Interviewer: The target is a bacterial long-chain fatty aldehyde decarbonylase.

Target sequence: MNALVQQDWQSFLDEVTASESKHYLWLRSLSYLEYIGYRKMVKALGYDNVNKGVYHHLTDEIQHSYMLRELAEKNFGRQKAESFSQEYQDIAEDYFQKIDGEIDAWVQKSNGAENPLYCYLLTSFIVEKRAMSVYPHYYSRLSEAPSKIIIQKIIKDESEHLSYLEGKMPLVPGFSEGQADALLAFESECFSEYLRRMQACFHRACAA

Starting nanobody, numbered sequentially along the chain: EVQLVESGGGLVQAGGSLRLSCVASGITIEDNAMAWYRQPPGNERDWVATIVSDLKLYADSVKGRFTVSRDNAKNTLYLQMNSLEPEDTATYYCWDYIHSIWGQGTLVTVSS

The two are predicted to dock like this:
Amino acid sequence: MNALVQQDWQSFLDEVTASESKHYLWLRSLSYLEYIGYRKMVKALGYDNVNKGVYHHLTDEIQHSYMLRELAEKNFGRQKAESFSQEYQDIAEDYFQKIDGEIDAWVQKSNGAENPLYCYLLTSFIVEKRAMSVYPHYYSRLSEAPSKIIIQKIIKDESEHLSYLEGKMPLVPGFSEGQADALLAFESECFSEYLRRMQACFHRACAA
Amino acid sequence: EVQLVESGGGLVQAGGSLRLSCVASGITIEDNAMAWYRQPPGNERDWVATIVSDLKLYADSVKGRFTVSRDNAKNTLYLQMNSLEPEDTATYYCWDYIHSIWGQGTLVTVSS
């Protein structure tokens, strides 16, 4: 499964970066994924559970969303294909909903009750490992200037977030190396579906 | 099958230098984003450096002292570590972003 996802991933990146309209939509979809991450953290944790480290993480998520959206518009202008914004946003929401559902169920079972902090830690860990596959390989398709600077900043921020999250995983009751592998495999299936749906969505949006 | 094998660790005095290697098989490192992480004894695994395309990124604690590089002909990732400090003592791991695979690590001990 991972080998197939990686081969499709390389082709997907080549395709979207070769077309201005698809590249625009790709940046908008990345921006929206960052926005979802921010929104879910805010909803899940509540004011009293947001310590300084979590505040920094939240700030980075919304900043990444803003920077990617601005990059799309600065590099390509608003594209006609943006009329399909609901479809790619629904695809992104479904990806997160599946991951949230799996993690929520696991935390309730393992912990005996809901725990927003454990859900935040696991969700962020899983999604940020994916981001560390996405952003560096997207960076490698970029040739110049503000895109490289922005994506470079995101890669650095996500690398630091992942280090923090790795260090917090032992705090999650019942978490083990085997559970990490299972969650990562589940996410890989969700991401494979996400890519197939996004490719079709972008193709339809840009064919008009 | 993807495998990453780190080597080059050992005991070194503060101020010294060491070069770590990570030999990859089952992937072509030229096409992949790669990283170095380290785990100090009794602590969590910390990001050290990332290499992708023409980009080299470093954690603030090692910037200016460490250099990540690769030799595509040997399919090998390197970490050149200069001006080593006791705080650099750790097991060093290479990491492949696409497969999310770690090597087994190589221990670096920096004595005072």

Designer: All structures and effects discussed here are computed predictions, unverified by measurement.

Interviewer: Does S53Y+D96I in the nanobody raise binding?

Designer: It does, by a large predicted margin, so both mutations are carried forward. In CDR2, S53 rests against target Y139 and S140, whereas Y53 packs against H137 and S140 and hydrogen-bonds to H137. In CDR3, D96 has no steady contact and I96 only grazes target K129. Framework residues E44 and R45 also gain salt bridges to target K168 and E166, while D54 loses one to K148. The tyrosine's reach plausibly helps, but this round cannot separate the two mutations.

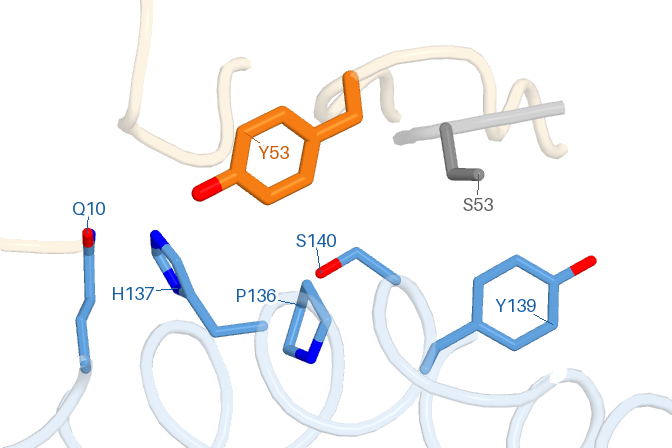
S53Y near target H137, Y139 and S140, with the old side chain gray, the new one orange and target residues blue. Each close-up shows one of several predicted models, with close polar atoms joined by dashes; the text goes by what most predictions agree on, which may be fewer bonds.

Interviewer: Suppose H99N were present. Would this become a poorer binder?

Designer: Yes, a poorer one in the prediction. Either residue at this CDR3 position makes a backbone hydrogen bond to target K129, so the local contacts don't explain it. Elsewhere, binder R45 loses its salt bridge to target E166.

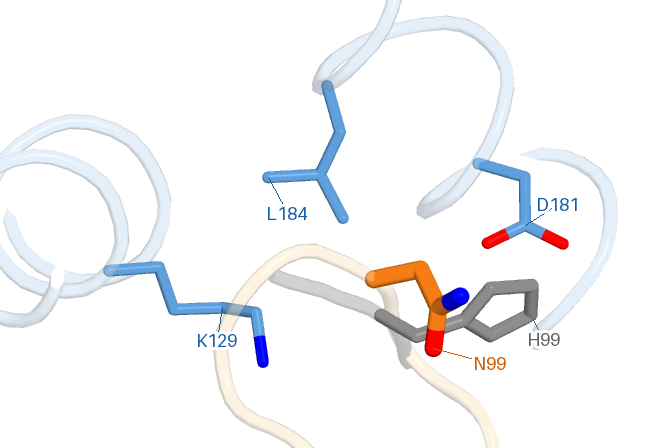
H99N near target K129, D181 and L184.

Interviewer: Does the S100N variant lose or gain affinity relative to the best design so far?

Designer: It loses predicted affinity. S100 in CDR3 hydrogen-bonds to target D181, while N100 merely brushes F125, K129, E166 and A180. Binder H99 also loses its bond to target K129, and W95 its packing against F125. The bulkier amide may fit poorly here.

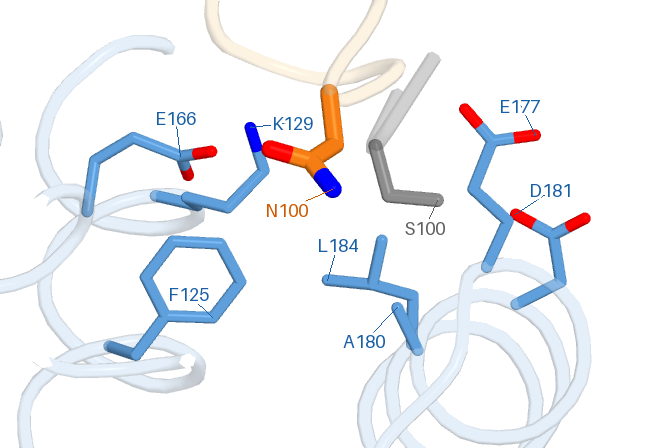
S100N near target F125, K129, A180 and D181.

Interviewer: Weaker or stronger with N32E?

Designer: Weaker, as modelled. Both residues at this CDR1 position just skim target Q6. Farther off, binder E44 and R45 lose their salt bridges and W95 leaves target F125, although I98 gains contact with R130. How the added charge would cause this is unclear.

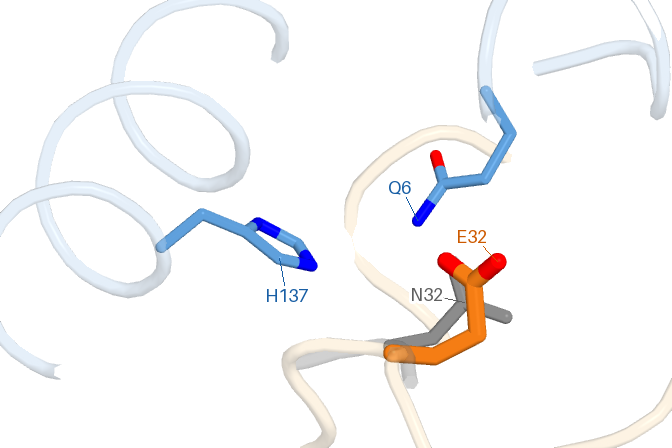
N32E near target Q6 and H137.

Interviewer: Should I expect S100A to boost binding?

Designer: Yes, a boost is likely, and A100 is kept. The serine's hydrogen bond to target D181 gives way to one from the alanine's backbone, and binder H99 now bonds to D181 too. That apparently outweighs R45 losing its links to target S163 and E166. Given the asparagine result, a small side chain may let the loop settle better.

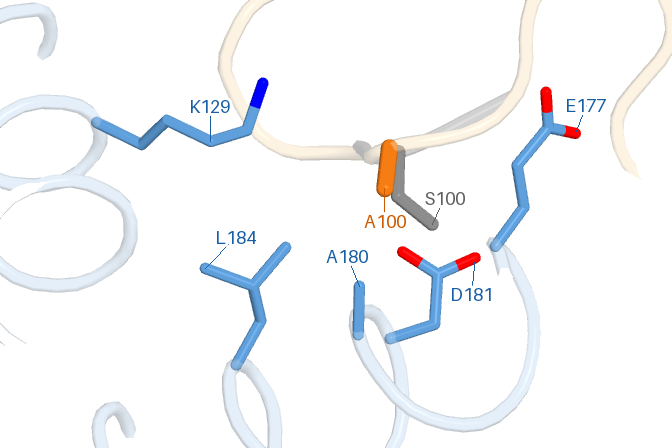
S100A near target A180, D181 and L184.

Interviewer: Would you expect Y53G+H99N to destabilise the complex?

Designer: Yes, it is likely much less stable. Glycine has no side chain to replace the tyrosine's contacts with target H137 and S140. N99 keeps the backbone bond to target K129 but drops the bond to D181. Both losses could contribute.

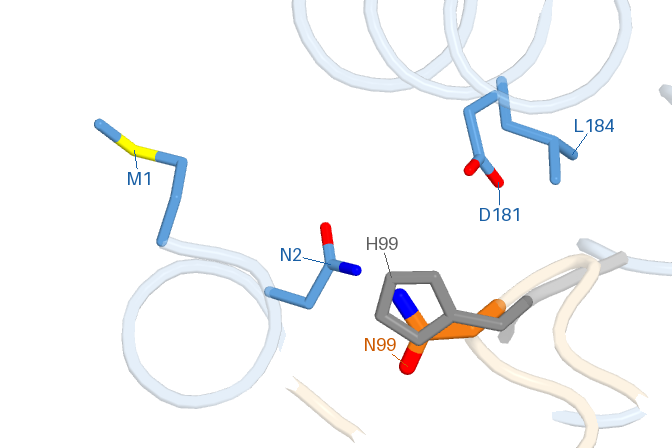
H99N near target N2, D181 and L184.

Interviewer: Does I27V+L55M raise binding?

Designer: It doesn't; predicted binding is flat, and neither mutation is kept. Position 27 in CDR1 has no steady contact either way. In CDR2, L55 lies against target Y139 and Q152, and M55 against P136, Y139 and I155. One greasy side chain seems able to replace another, though binder L57 loses contact with target K156, and H99 with D181.

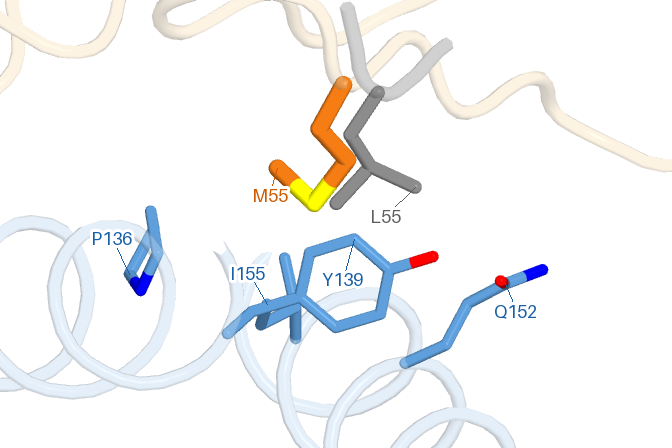
L55M near target P136, Y139, Q152 and I155.

Interviewer: Suppose H99N alone were added now that A100 is in place. Would this be a poorer binder?

Designer: Yes, it is again predicted to be poorer. The backbone bond to target K129 survives and the bond to D181 goes, while binder R45 regains one to target S163. Histidine may reach D181 more easily, but that cannot be the whole reason, since it also beats asparagine in round two without that bond.

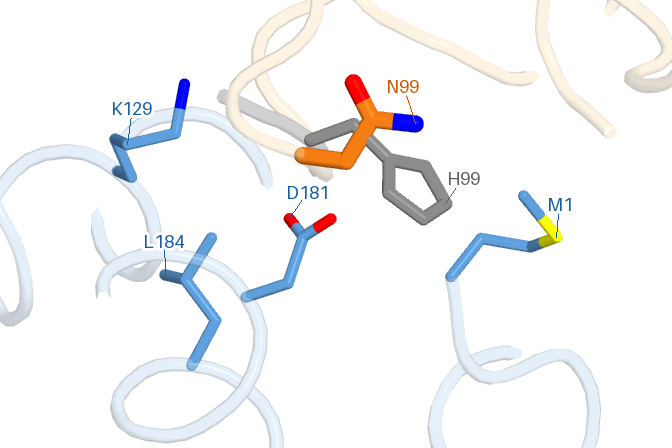
H99N near target K129, D181 and L184.

Interviewer: Does Y53E lose or gain affinity?

Designer: It loses a great deal of predicted affinity. Where tyrosine packs against target H137 and S140, the glutamate variant has no reliable binding pose at all. This single mutation shows that position 53 matters. Glutamate can accept hydrogen bonds, but it probably cannot replace the ring's broad, uncharged surface.

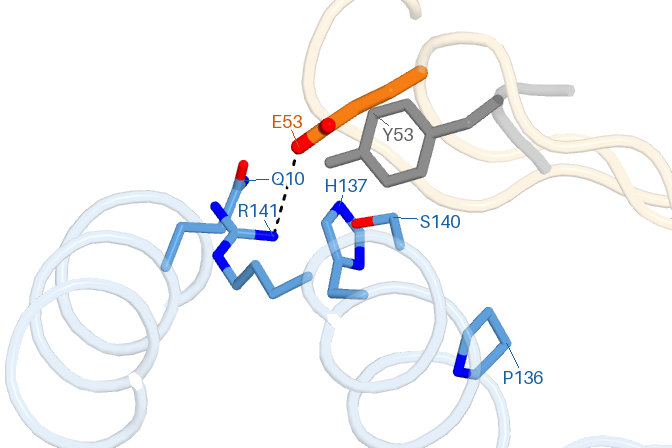
Y53E near target H137, S140 and R141.

Interviewer: Weaker or stronger with Y53Q+L55K?

Designer: Much weaker, by prediction, and the binder cannot be placed with confidence. The pair removes the ring beside target H137 and puts a charge where leucine meets Y139 and Q152. Either could be responsible.

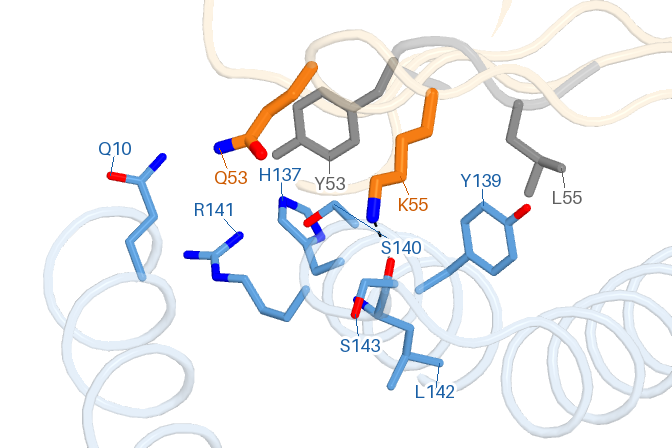
Y53Q+L55K near target H137, Y139 and S140.

Interviewer: Should I expect L55R+W95F to boost binding?

Designer: No, expect a steep decline. L55 packs against target Y139 and Q152, and W95 in CDR3 against F125, but the variant's pose is too uncertain to assign new contacts. Arginine may suit the leucine's patch poorly, and phenylalanine offers less surface than tryptophan. Their shares cannot be separated.

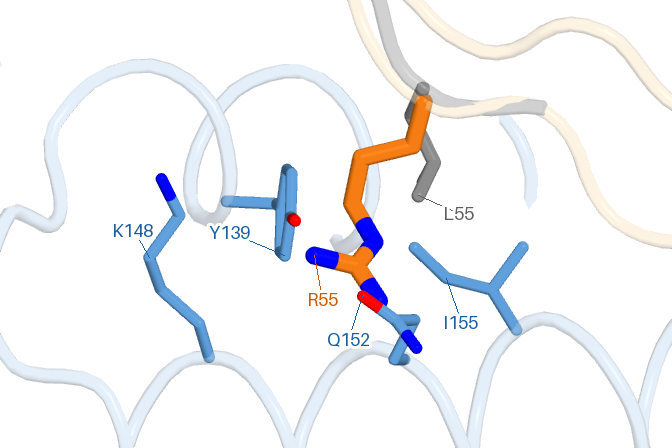
L55R, laid onto the earlier design's pose, near target Y139, K148, Q152 and I155.

Interviewer: Would you expect E30D+Y97Q to destabilise the complex?

Designer: No, it is likely stabilised, and both mutations are carried forward. Position 30 in CDR1 has no steady contact before or after. In CDR3, Y97 packs against target M132 and L162 and hydrogen-bonds to S159. Q97 gives up L162 and S159, keeps M132 and the backbone bond to K129, and adds packing against K129 and a bond to its backbone. Binder W95 moves from target F125 onto M132 and L162 and bonds to E166. The slimmer glutamine may make room for tryptophan, though its effect isn't isolated.

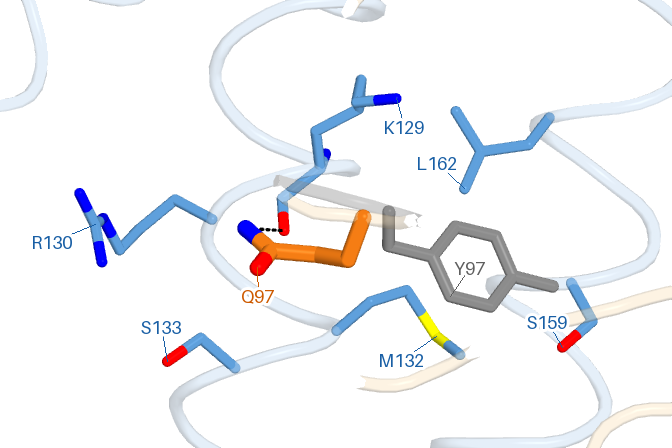
Y97Q near target K129, M132, S159 and L162.

Interviewer: Does K56E raise binding?

Designer: It doesn't; modelled binding is about level, so K56 stays. Neither residue at this CDR2 position steadily touches the target, which probably explains why reversing the charge matters so little.

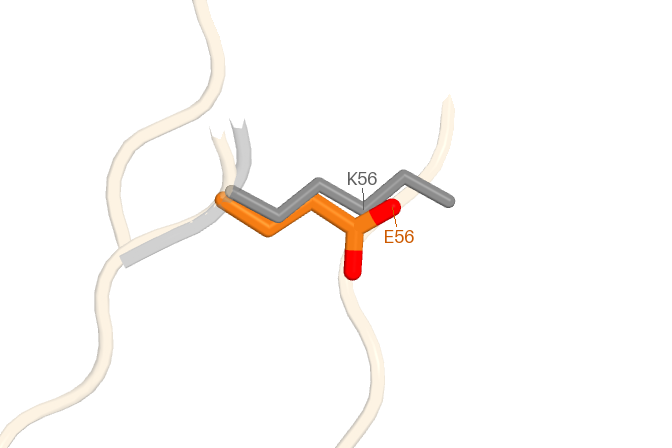
K56E, with no target residue close enough to be drawn.

Interviewer: Suppose H99N+A100S were present. Would this become a poorer binder?

Designer: Yes, a far poorer one in the prediction, with no dependable pose. In the best design so far, H99 and A100 both bond to target D181, and the alanine nestles against F125 and A180. Asparagine at 99 and serine at 100 each fare worse in earlier comparisons, so together they may loosen this end of CDR3.

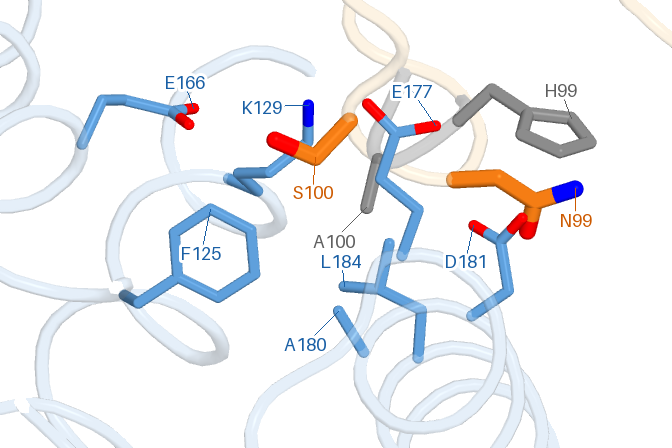
H99N+A100S, laid onto the earlier design's pose, near target F125, K129, A180 and D181.

Interviewer: Does Y53N+W95L lose or gain affinity?

Designer: It loses heavily in predicted affinity. N53 hardly reaches target H137 and S140. W95 packs against target K129, M132 and L162 and bonds to E166, whereas L95 only grazes K129 and E166. Binder I96 and Q97 also lose contacts with K129. Shrinking both aromatics probably leaves gaps at separate parts of the interface.

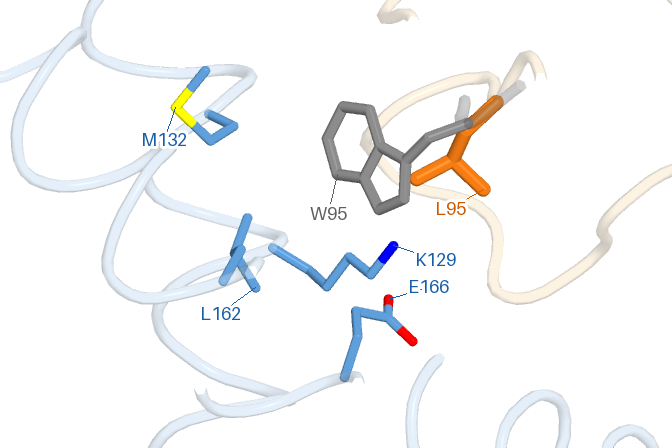
W95L near target K129, M132, L162 and E166.

Interviewer: Which design comes out best overall?

Designer: The one from round twelve, carrying E30D+S53Y+D96I+Y97Q+S100A. It is predicted to bind far better than the start, with a confidently modelled interface.

Final sequence: EVQLVESGGGLVQAGGSLRLSCVASGITIDDNAMAWYRQPPGNERDWVATIVYDLKLYADSVKGRFTVSRDNAKNTLYLQMNSLEPEDTATYYCWIQIHAIWGQGTLVTVSS

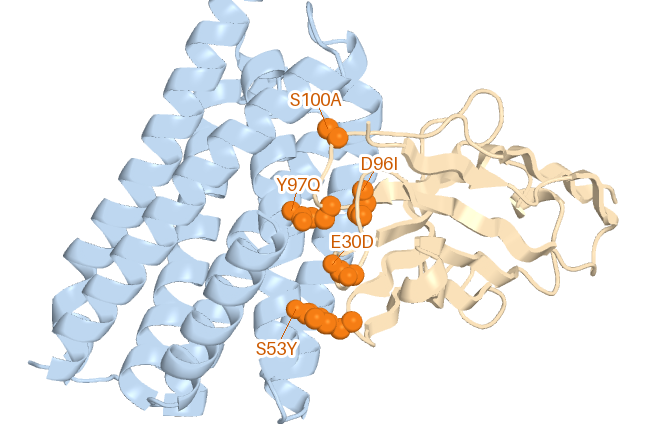
The whole final complex, with the target pale blue, the binder pale orange and side chains that differ from the start as orange spheres.

Interviewer: What does this target want from a binder?

Designer: The predictions favor covering its helical surface with CDR2, CDR3 and the framework. In CDR2, they favor tyrosine at 53 against target H137 and S140, and a hydrophobic residue at 55 against Y139.

In CDR3, they favor histidine at 99 and a small alanine at 100, both bonding to target D181. The best design also has tryptophan at 95 over target M132 and L162, with I96 and Q97 bonding to K129, although those positions only change in paired mutations.

The framework contacts go untested by mutation. Binder Y37 and W47 lie against the target helix carrying S159 and S163, while E44 and D60 pair with target K168 and K156.

The predictions argue against glutamate at binder positions 32 or 53 and asparagine at 99 or 100. Less certainly, since the evidence comes from pairs, they also disfavor other replacements for Y53, a positive charge at 55 and anything smaller than tryptophan at 95.